# A minibinder against aminoglycoside 6'-N-acetyltransferase

The site on this actinomycete aminoglycoside 6'-N-acetyltransferase posed a problem of mixed chemistry. Small hydrophobic patches and exposed backbone lay among glutamates, arginines and lysines, so a binder had to cover nonpolar surface without leaving charged groups stripped of water and unpaired. None of these binders was made or tested; all structures and binding effects were computed.

Target sequence: MELRPVVEADLDVFDVAFQGEEGASPYQWFGFTSTVALREALRTRGLLAGADNMLAVTVNGELAGRVEWLERRWGRRDTSLCWEIAIGLLPAWRGRGVGTLAQRELVRYLFTHTRVERVQATTDPENLAEIRCLEKVGFRLEGRVRRAQWRGGRWHDQLLYSLLRDELDELDELREPGELREPDAPDELRDESHDGFARTTGT

Starting binder sequence: GLSREQRAELYAAAAERFRAAARQFPEDQPLYGSLYPLARRPNPDGTDTYAFNLVIRDENDTPLWSRIFRMRFPRQ

Folding the sequences together gives this model.
């Protein structure tokens, strides 16, 4: 899996693929979209800094999706800017561990090439696949943002996750490239048969 | 990787951290834990340092709390 700059042919694929609940995902279907504005931005100012920030996700040279980042501010921009990230995988590439790898590499890219202290992400509490990706990258759950997202004709909560620069630096200092593999199964280390890993009301 | 004995040590440490963190939630709240390996680094002294993400979830698999912790084990 590699991140690279977006090319126009990628936008042709995204225009077709990211429509409707199946194409865009039930958690990212906000209505029909067009890449006309992105195509214009790519041709004039690029998609690497500014209002439209995107990298293509590839696996062995094949387009698998995109990652994006947006400015967020907890105060003034010049003192309190952080990045919020997003990912959209093509349907054929979902559920294969690509999302975890792509988001990890995007966070590394952002901390390497910008001075932000914090990267954040939000996702629906029912989007278990994205939740597990963020957990496997090492994001910390900070809270539940009530009625934060209008989707499908109603308000949905969002979970707020963050990862700090020193938290990633510490993980990178521990990790040699290629020594840790993403688990093949989402529940590989979740062991509900361990008495110490559950507390139930079935007293 | 970790030996069977070292995995038992890991799960015991994670279970203790789970129980400690669980005290901040109402006693009638069902809780379940998940443990994710994040990183491993060999040390010069013949040990490895591991990082894990411990996640606490409710009965619907919704995450409620998470924290990274580290453990050091002799290399096998």
């Amino acid at each position: 899996m590699e991140l690279r700059p977006v090319v126009e042919a990628d936008l042709d694929v995204f225009d077709v693929a990211f429509q409707g609940e199946e194409g865009a995902s039930p958690y990212q279907w906000f209505g029909f979209t067009s890449t006309v504005a992105l195509r214009e931005a790519l041709r004039t100012r690029g998609l690497l800094a500014g209002a439209d920030n995107m990298l293509a996700v590839t696996v062995n040279g094949e387009l698998a999706g995109r990652v994006e980042w947006l400015e967020r501010r907890w105060g003034r921009r010049d003192t309190s800017l952080c990045w919020e990230i997003a990912i959209g995988l093509l349907p054929a590439w979902r559920g294969r561990g690509v999302g975890t790898l792509a988001q990890r590499e995007l966070v590394r890219y952002l901390f390497t090439h910008t001075r932000v202290e914090r990267v954040q992400a939000t996702t629906d509490p029912e989007n278990l696949a994205e939740i597990r990706c963020l957990e496997k990258v090492g994001f910390r759950l900070e809270g539940r943002v009530r009625r934060a997202q209008w989707r499908g004709g109603r308000w949905h909560d969002q979970l707020l996750y963050s990862l700090l620069r020193d938290e990633l630096d510490e993980l990178d200092e521990l990790r040699e490239p290629g020594e840790l593999r993403e688990p093949d199964a989402p529940d590989e280390l979740r062991d509900e048969s361990h008495d110490g890993f559950a507390r139930t009301t079935g007293t | 990787g970790l030996s069977r004995e070292q995995r038992a040590e890991l799960y015991a440490a994670a279970a203790e951290r789970f129980r400690a963190a669980a005290r901040q939630f109402p006693e009638d709240q069902p809780l379940y834990g998940s443990l994710y390996p994040l990183a491993r680094r060999p040390n010069p002294d013949g040990t490895d340092t591991y990082a894990f993400n411990l996640v606490i979830r409710d009965e619907n698999d919704t995450p409620l709390w998470s924290r990274i912790f580290r453990m050091r084990f002799p290399r096998q």

The 76-residue binder set a helix and three strands against the site. Its helix and the start of strand 1 met the target's C-terminal tail around Phe197, while the sheet crossed the target helices bearing Glu135 and Leu174. Each variant was made from the best design so far, the reference, and compared with it.

## Strand 3 and the target's tail

The change p.Trp65Tyr was predicted to destabilize the complex. Binder Trp65, in strand 3, had only grazed target Leu141, and the tyrosine variant could not be placed with confidence. So light a contact did not explain the loss, though the larger ring may have supported the binder's own fold.

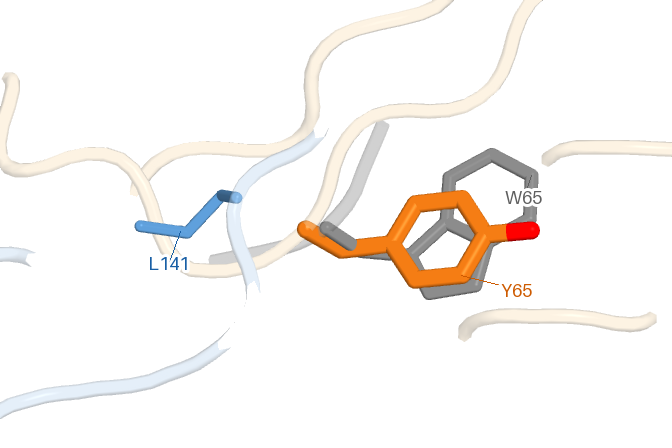
The change p.Trp65Tyr beside Leu141, with the old side chain gray, the new one orange and target residues blue. Only one of the repeated predictions is pictured each time, with dashes for its possible hydrogen bonds; the text counts only contacts that most of the models share.

With p.Ala22Trp, in the binder's helix, predicted affinity held steady. The backbone hydrogen bond to target Arg199 survived, and the indole added packing against Phe197, Ala198 and Arg199. However, binder Phe18 lost target Ala198 and binder Tyr32 lost target Thr200, suggesting that one set of contacts had been traded for another. The starting design remained the reference.

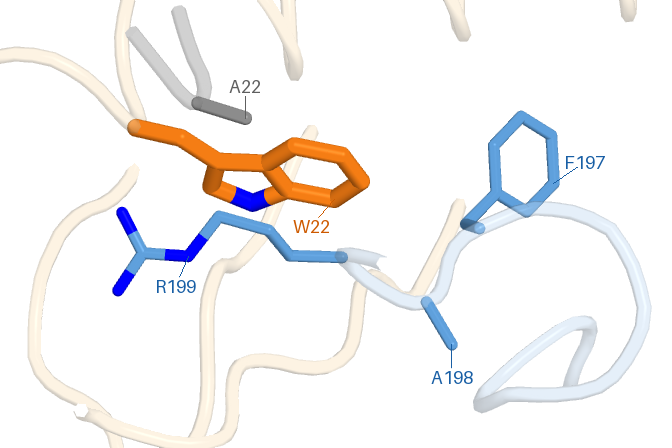
The change p.Ala22Trp with target Phe197, Ala198 and Arg199.

Predicted affinity fell when p.Glu27Pro and p.Ser34Tyr were combined. Binder Glu27 had sat in a loop, scarcely reaching target Arg199, while Ser34 in strand 1 had hydrogen-bonded to target Arg190. No reliable pose emerged. Proline might have constrained the loop, or tyrosine crowded a place suited to a small hydroxyl, but the two effects could not be separated.

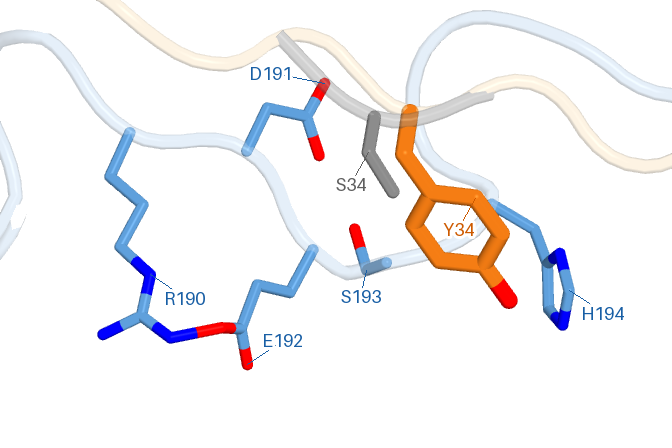
The change p.Ser34Tyr with the target stretch from Arg190 to His194.

The pair p.Ala15Gly and p.Phe25Arg was predicted to destabilize the complex severely, leaving its arrangement uncertain. Binder Ala15 had rested against target Gly196 and Phe197, and the loop residue Phe25 had brushed target Arg199. Glycine removes a packing methyl and tends to loosen helices, while the new arginine could have met a like charge. Either might have contributed.

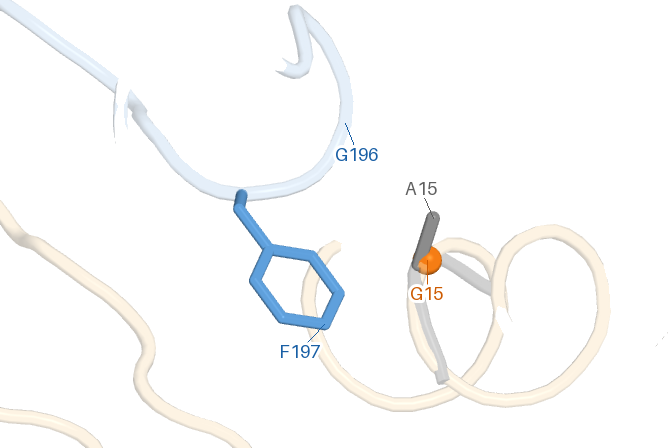
The change p.Ala15Gly with target Gly196 and Phe197, the variant laid onto the earlier design's pose.

## The sheet across the target's helices

Combining p.Ala39Arg with p.Pro63Val made predicted affinity fall sharply. Binder Ala39, in strand 1, had contacted target Leu174, and Pro63, in the loop before strand 3, had lain against target Ile131 and Leu159. Both nonpolar contacts were thus altered at once, and the variant had no dependable pose to show which mattered.

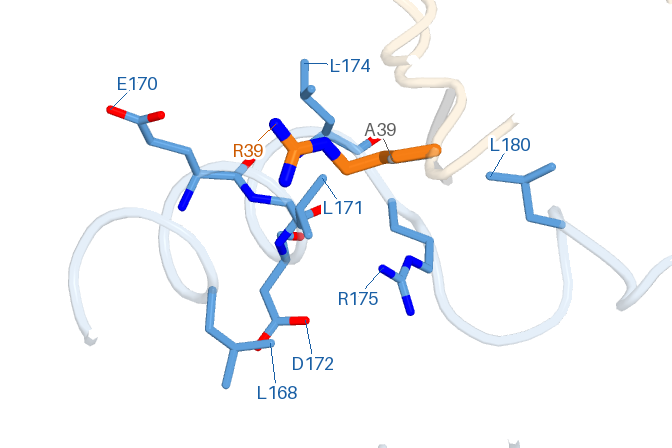
The change p.Ala39Arg near target Leu171, Leu174 and Arg175, the variant laid onto the earlier design's pose.

On its own, p.Ala39Arg left predicted affinity about the same and was not kept. The arginine gave up the Leu174 contact and approached the like charge of target Arg108. The binder shifted, its Leu38 losing target Lys136 and Leu171 while its Ile68 gained target Glu167. By inference, the preceding loss came from replacing Pro63, alone or in combination, perhaps because its ring both shaped the loop and covered hydrophobic surface.

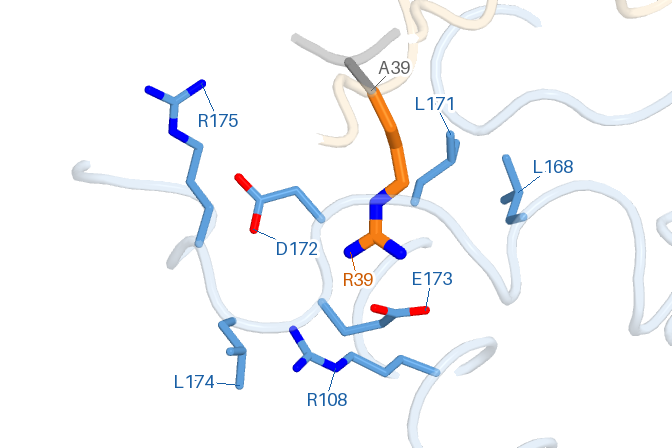
The change p.Ala39Arg with target Arg108, Leu171, Leu174 and Arg175.

A large fall in predicted affinity followed p.Tyr11Ser with p.Asn53Lys. Binder Tyr11, in the helix, had lightly touched target Leu189 and Phe197, and Asn53 in strand 2 had hydrogen-bonded to the backbone of target Glu135. No pose could be trusted. Serine removed an aromatic surface, and lysine is a poor geometric substitute for a short amide, so both changes were plausible causes.

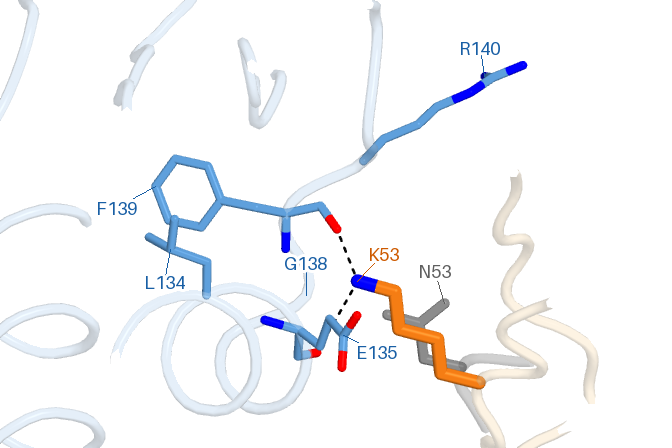
The change p.Asn53Lys with target Glu135, Gly138 and Phe139.

## Strand 1 and the neighbouring helix

Together, p.Leu31Trp and p.Pro42Phe were predicted to stabilize the complex, and this variant became the reference. Binder Leu31, just before strand 1, had engaged target Arg199, whereas Trp31 spread over Phe197, Ala198 and Arg199. At the strand's other end, Phe42 lost the proline's contact with target Glu176 and found no steady partner. The broader indole was one possible explanation, but replacing proline could also have regularized the strand.

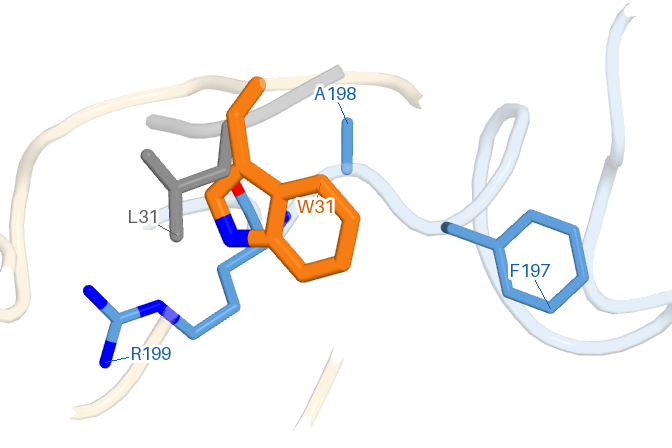
The change p.Leu31Trp with target Phe197, Ala198 and Arg199.

Predicted affinity rose with p.Pro37Val and p.Arg40Met, both in strand 1, and both were carried forward. Binder Pro37 had lacked a steady contact; Val37 packed against target Pro186 and formed a backbone hydrogen bond with Asp187. Valine favors strands and has the amide hydrogen that proline lacks, which could have helped. Binder Arg40 had only skimmed target Leu174, and Met40 stayed similarly peripheral, near Leu174, Arg175 and Glu182.

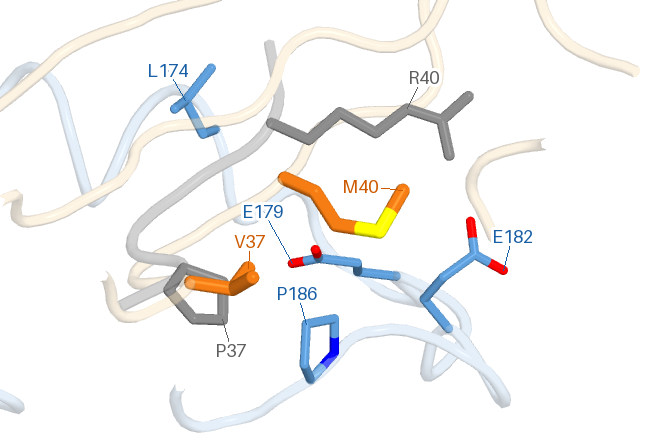
The changes p.Arg40Met and p.Pro37Val with target Leu174, Glu179, Glu182 and Pro186.

The reversions p.Trp31Leu and p.Met40Arg made little difference to predicted affinity, so the reference kept Trp31 and Met40. Binder Leu31 retained the backbone hydrogen bond to target Arg199 but no longer covered Phe197 and Ala198, and binder Phe18 regained Ala198. Arg40 remained marginal. Because this variant differed from the start only by Val37 and Phe42, those two replacements of proline appeared sufficient for the gains so far.

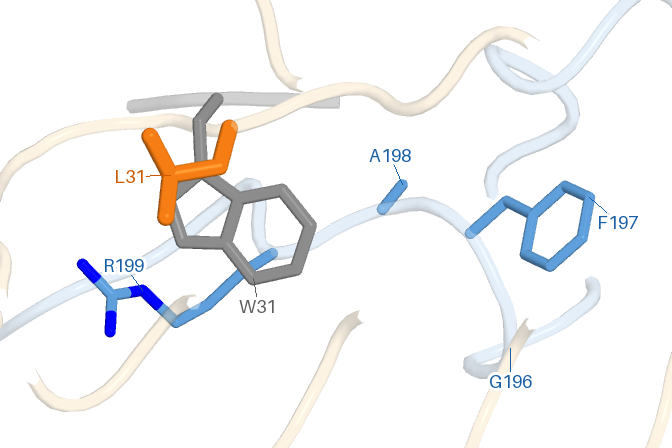
The change p.Trp31Leu with the target stretch from Gly196 to Arg199.

The change p.Tyr11Pro was predicted to destabilize the complex. In the reference, binder Tyr11 lay against target His194 and Phe197, but proline held no steady contact. The pose moved, and binder Ala14 and Ala15 also lost Phe197. A new salt bridge from binder Arg7 to target Asp187 evidently did not compensate. Proline probably disturbed the helix as well as removing the aromatic ring.

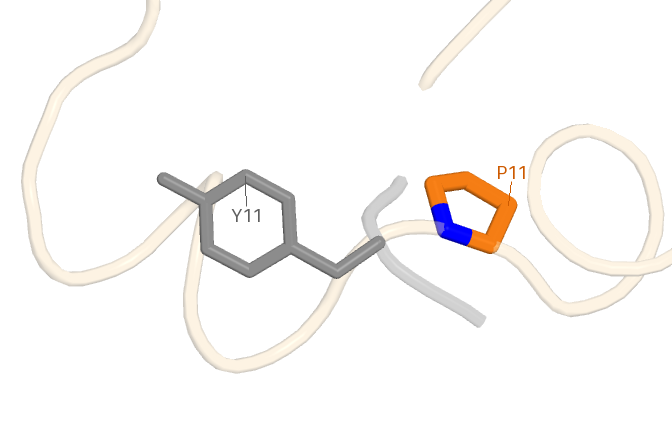
The change p.Tyr11Pro, with the old binder laid onto the new pose and no target residue close enough to be drawn.

## Strand 2, its loop and the Glu135 helix

With p.Tyr50Asp and p.Asn60Gly, predicted affinity fell steeply. Binder Tyr50 in strand 2 had been at the edge of target Leu174, and Asn60 in the following loop at the edge of target Leu128. Neither replacement kept a steady contact. The binder shifted, and its Leu38 lost a backbone hydrogen bond to target Arg175. Such faint original contacts hardly explained the loss, which may have arisen within the binder's fold.

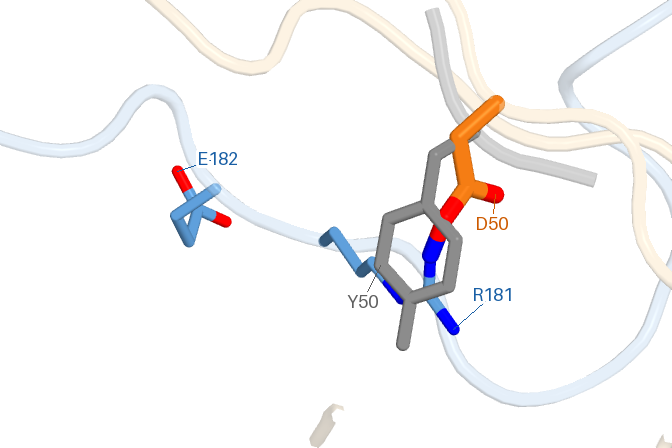
The change p.Tyr50Asp with target Arg181 and Glu182.

The loop change p.Asp61Val was roughly neutral for predicted affinity and was not retained. Binder Asp61 had touched target Leu128 and formed a salt bridge with Arg190, and valine maintained neither interaction. The ion pair apparently contributed little, as is common where water competes for both charges.

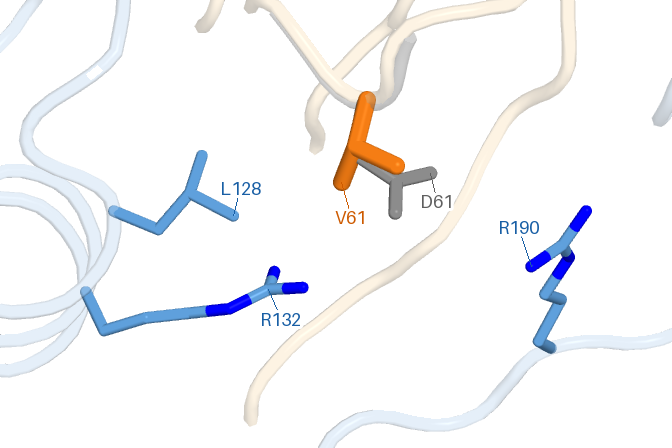
The change p.Asp61Val with target Leu128, Arg132 and Arg190.

Predicted affinity rose with p.Tyr36Phe, which gave a new reference. Binder Tyr36, in strand 1, had hydrogen-bonded to target Glu135 and packed against Glu135, Lys136 and Glu188. Phenylalanine kept only the packing on Glu135 and Lys136, whose side chains offer nonpolar stems beneath their charged tips. The hydroxyl may have cost more to desolvate than its bond repaid. Adjustments elsewhere could also have helped, as binder Tyr11 gained target Glu192 and binder Arg70 gained target Leu174.

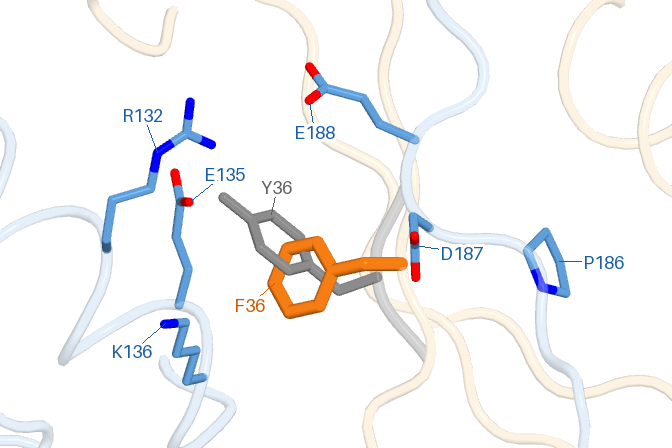
The change p.Tyr36Phe with target Arg132, Glu135, Lys136 and Glu188.

## The margins of the sheet

The combination of p.Arg41Met and p.Thr62Tyr was predicted to destabilize the complex strongly. At binder position 41 in strand 1, methionine packed on target Leu174 just as arginine had. In the loop, Thr62 had both contacted target Pro125 and hydrogen-bonded to its backbone, whereas Tyr62 lay against Glu126 instead. That lost bond was a plausible cause, but so was removing a positive charge near an acidic stretch of the target.

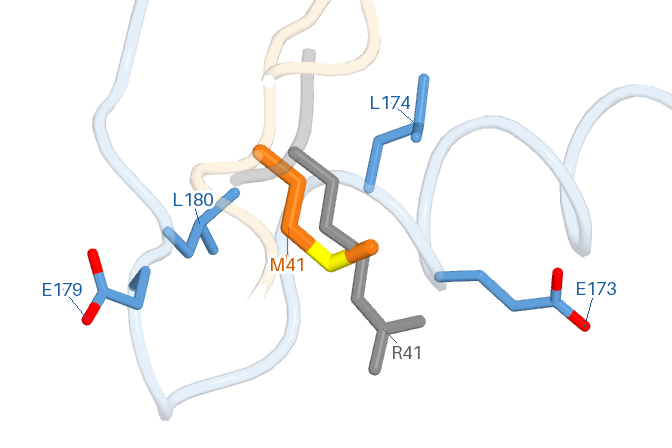
The change p.Arg41Met with target Glu173, Leu174, Glu179 and Leu180.

Predicted affinity fell markedly with p.Phe42Leu and p.Pro63Phe, and the variant's placement was uncertain. Binder Phe42 had by then settled against target Arg181, and Pro63 against target Ile131. Leucine lacks the flat face that suits an arginine, while phenylalanine could have crowded or reshaped the loop. The result echoed the earlier variant lacking Pro63, although neither tested that position alone.

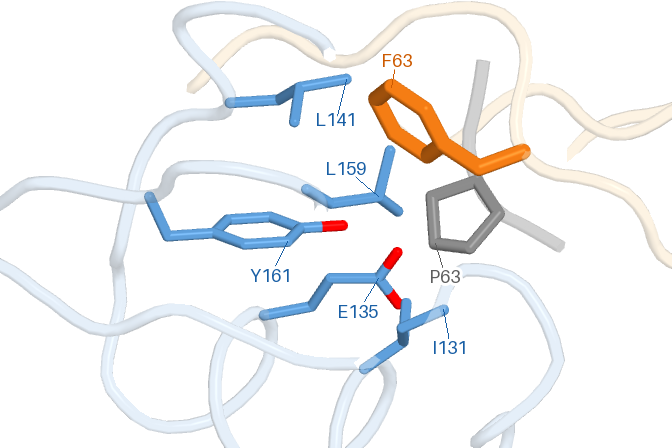
The change p.Pro63Phe with target Ile131, Leu141, Leu159 and Tyr161.

The pair p.Tyr32Gln and p.Ile68Leu was predicted to destabilize the complex. Binder Tyr32, in strand 1, had packed on target Ala198; glutamine merely brushed it and other tail residues. In strand 3, Leu68 preserved the isoleucine's contact with target Gly138 and added Glu167. Lost aromatic packing offered one explanation and leucine's weaker preference for strands another.

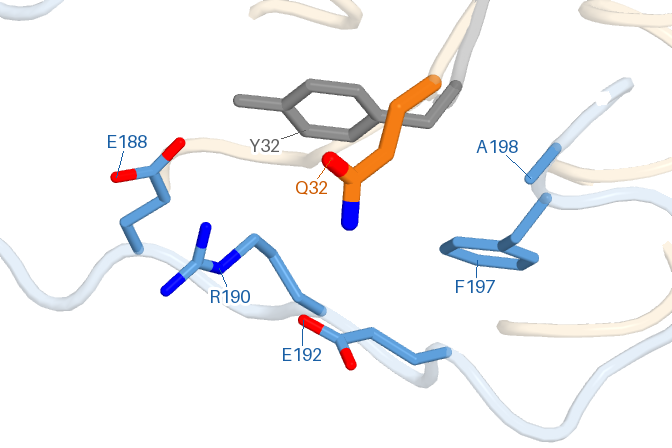
The change p.Tyr32Gln with target Arg190, Glu192, Phe197 and Ala198.

For p.Asp28His with p.Ser66Tyr, the fall in predicted affinity was large. Binder Asp28, in a loop, had hardly reached target Thr201, while Ser66 in strand 3 had hydrogen-bonded to the backbone of target Leu141. The variant had no well-defined pose. A bulky ring might have prevented that close approach, although a contribution from histidine could not be excluded.

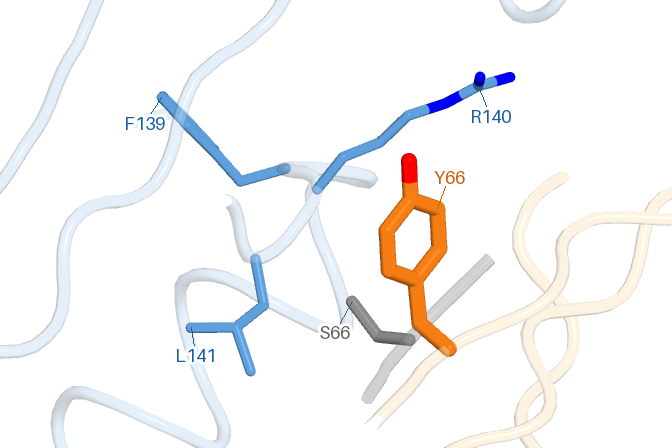
The change p.Ser66Tyr with target Phe139, Arg140 and Leu141.

## The whole interface

The best design carried p.Leu31Trp, p.Tyr36Phe, p.Pro37Val, p.Arg40Met and p.Pro42Phe. Its predicted affinity was far above that of the start, and its interface was modelled with confidence.

Final binder sequence: GLSREQRAELYAAAAERFRAAARQFPEDQPWYGSLFVLAMRFNPDGTDTYAFNLVIRDENDTPLWSRIFRMRFPRQ

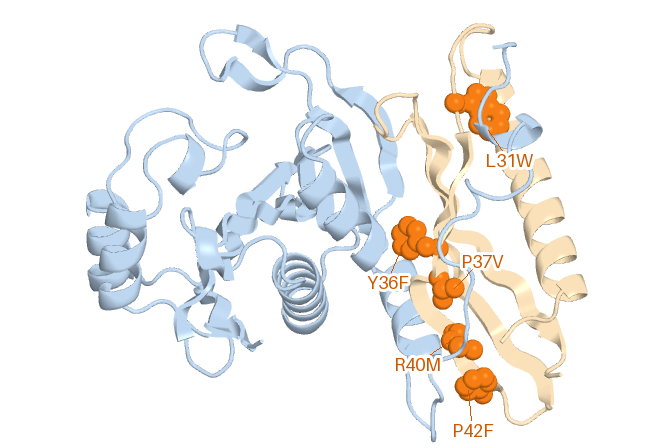
The whole final complex, with the target pale blue, the binder pale orange and side chains that differ from the start as orange spheres.

The predictions favored a largely nonpolar strand 1. Phenylalanine at binder position 36, against target Glu135 and Lys136, was the clearest individual preference. Val37 and Phe42 were favored together over prolines, although the Val37 contacts did not persist in the final model. Binder Leu38, which was never varied, covered target Lys136, Gly138 and Leu171, while binder Ala39, Arg41, Thr49 and Arg70 gathered around target Leu174.

At the tail, the favored design surrounded target Phe197 and Ala198 with binder Ala15, Phe18, Trp31 and Tyr32, and paired backbones through positions 31 and 33. Elsewhere it retained Trp65, Pro63 against target Ile131, and the short polar Asn53, Thr62 and Ser66 on target backbone. Support for Ala15, Tyr32, Pro63 and these polar residues came only from paired changes, so it remained tentative.

The predictions argued against proline at helix position 11 and, less firmly, against glycine at position 15 or long and bulky replacements for the short hydrogen-bonding side chains. Extra bulk at position 22 brought no benefit, and the Asp61 salt bridge was dispensable. Overall, they favored an intact helix and sheet presenting nonpolar faces to the target, with compact polar groups where its backbone was exposed.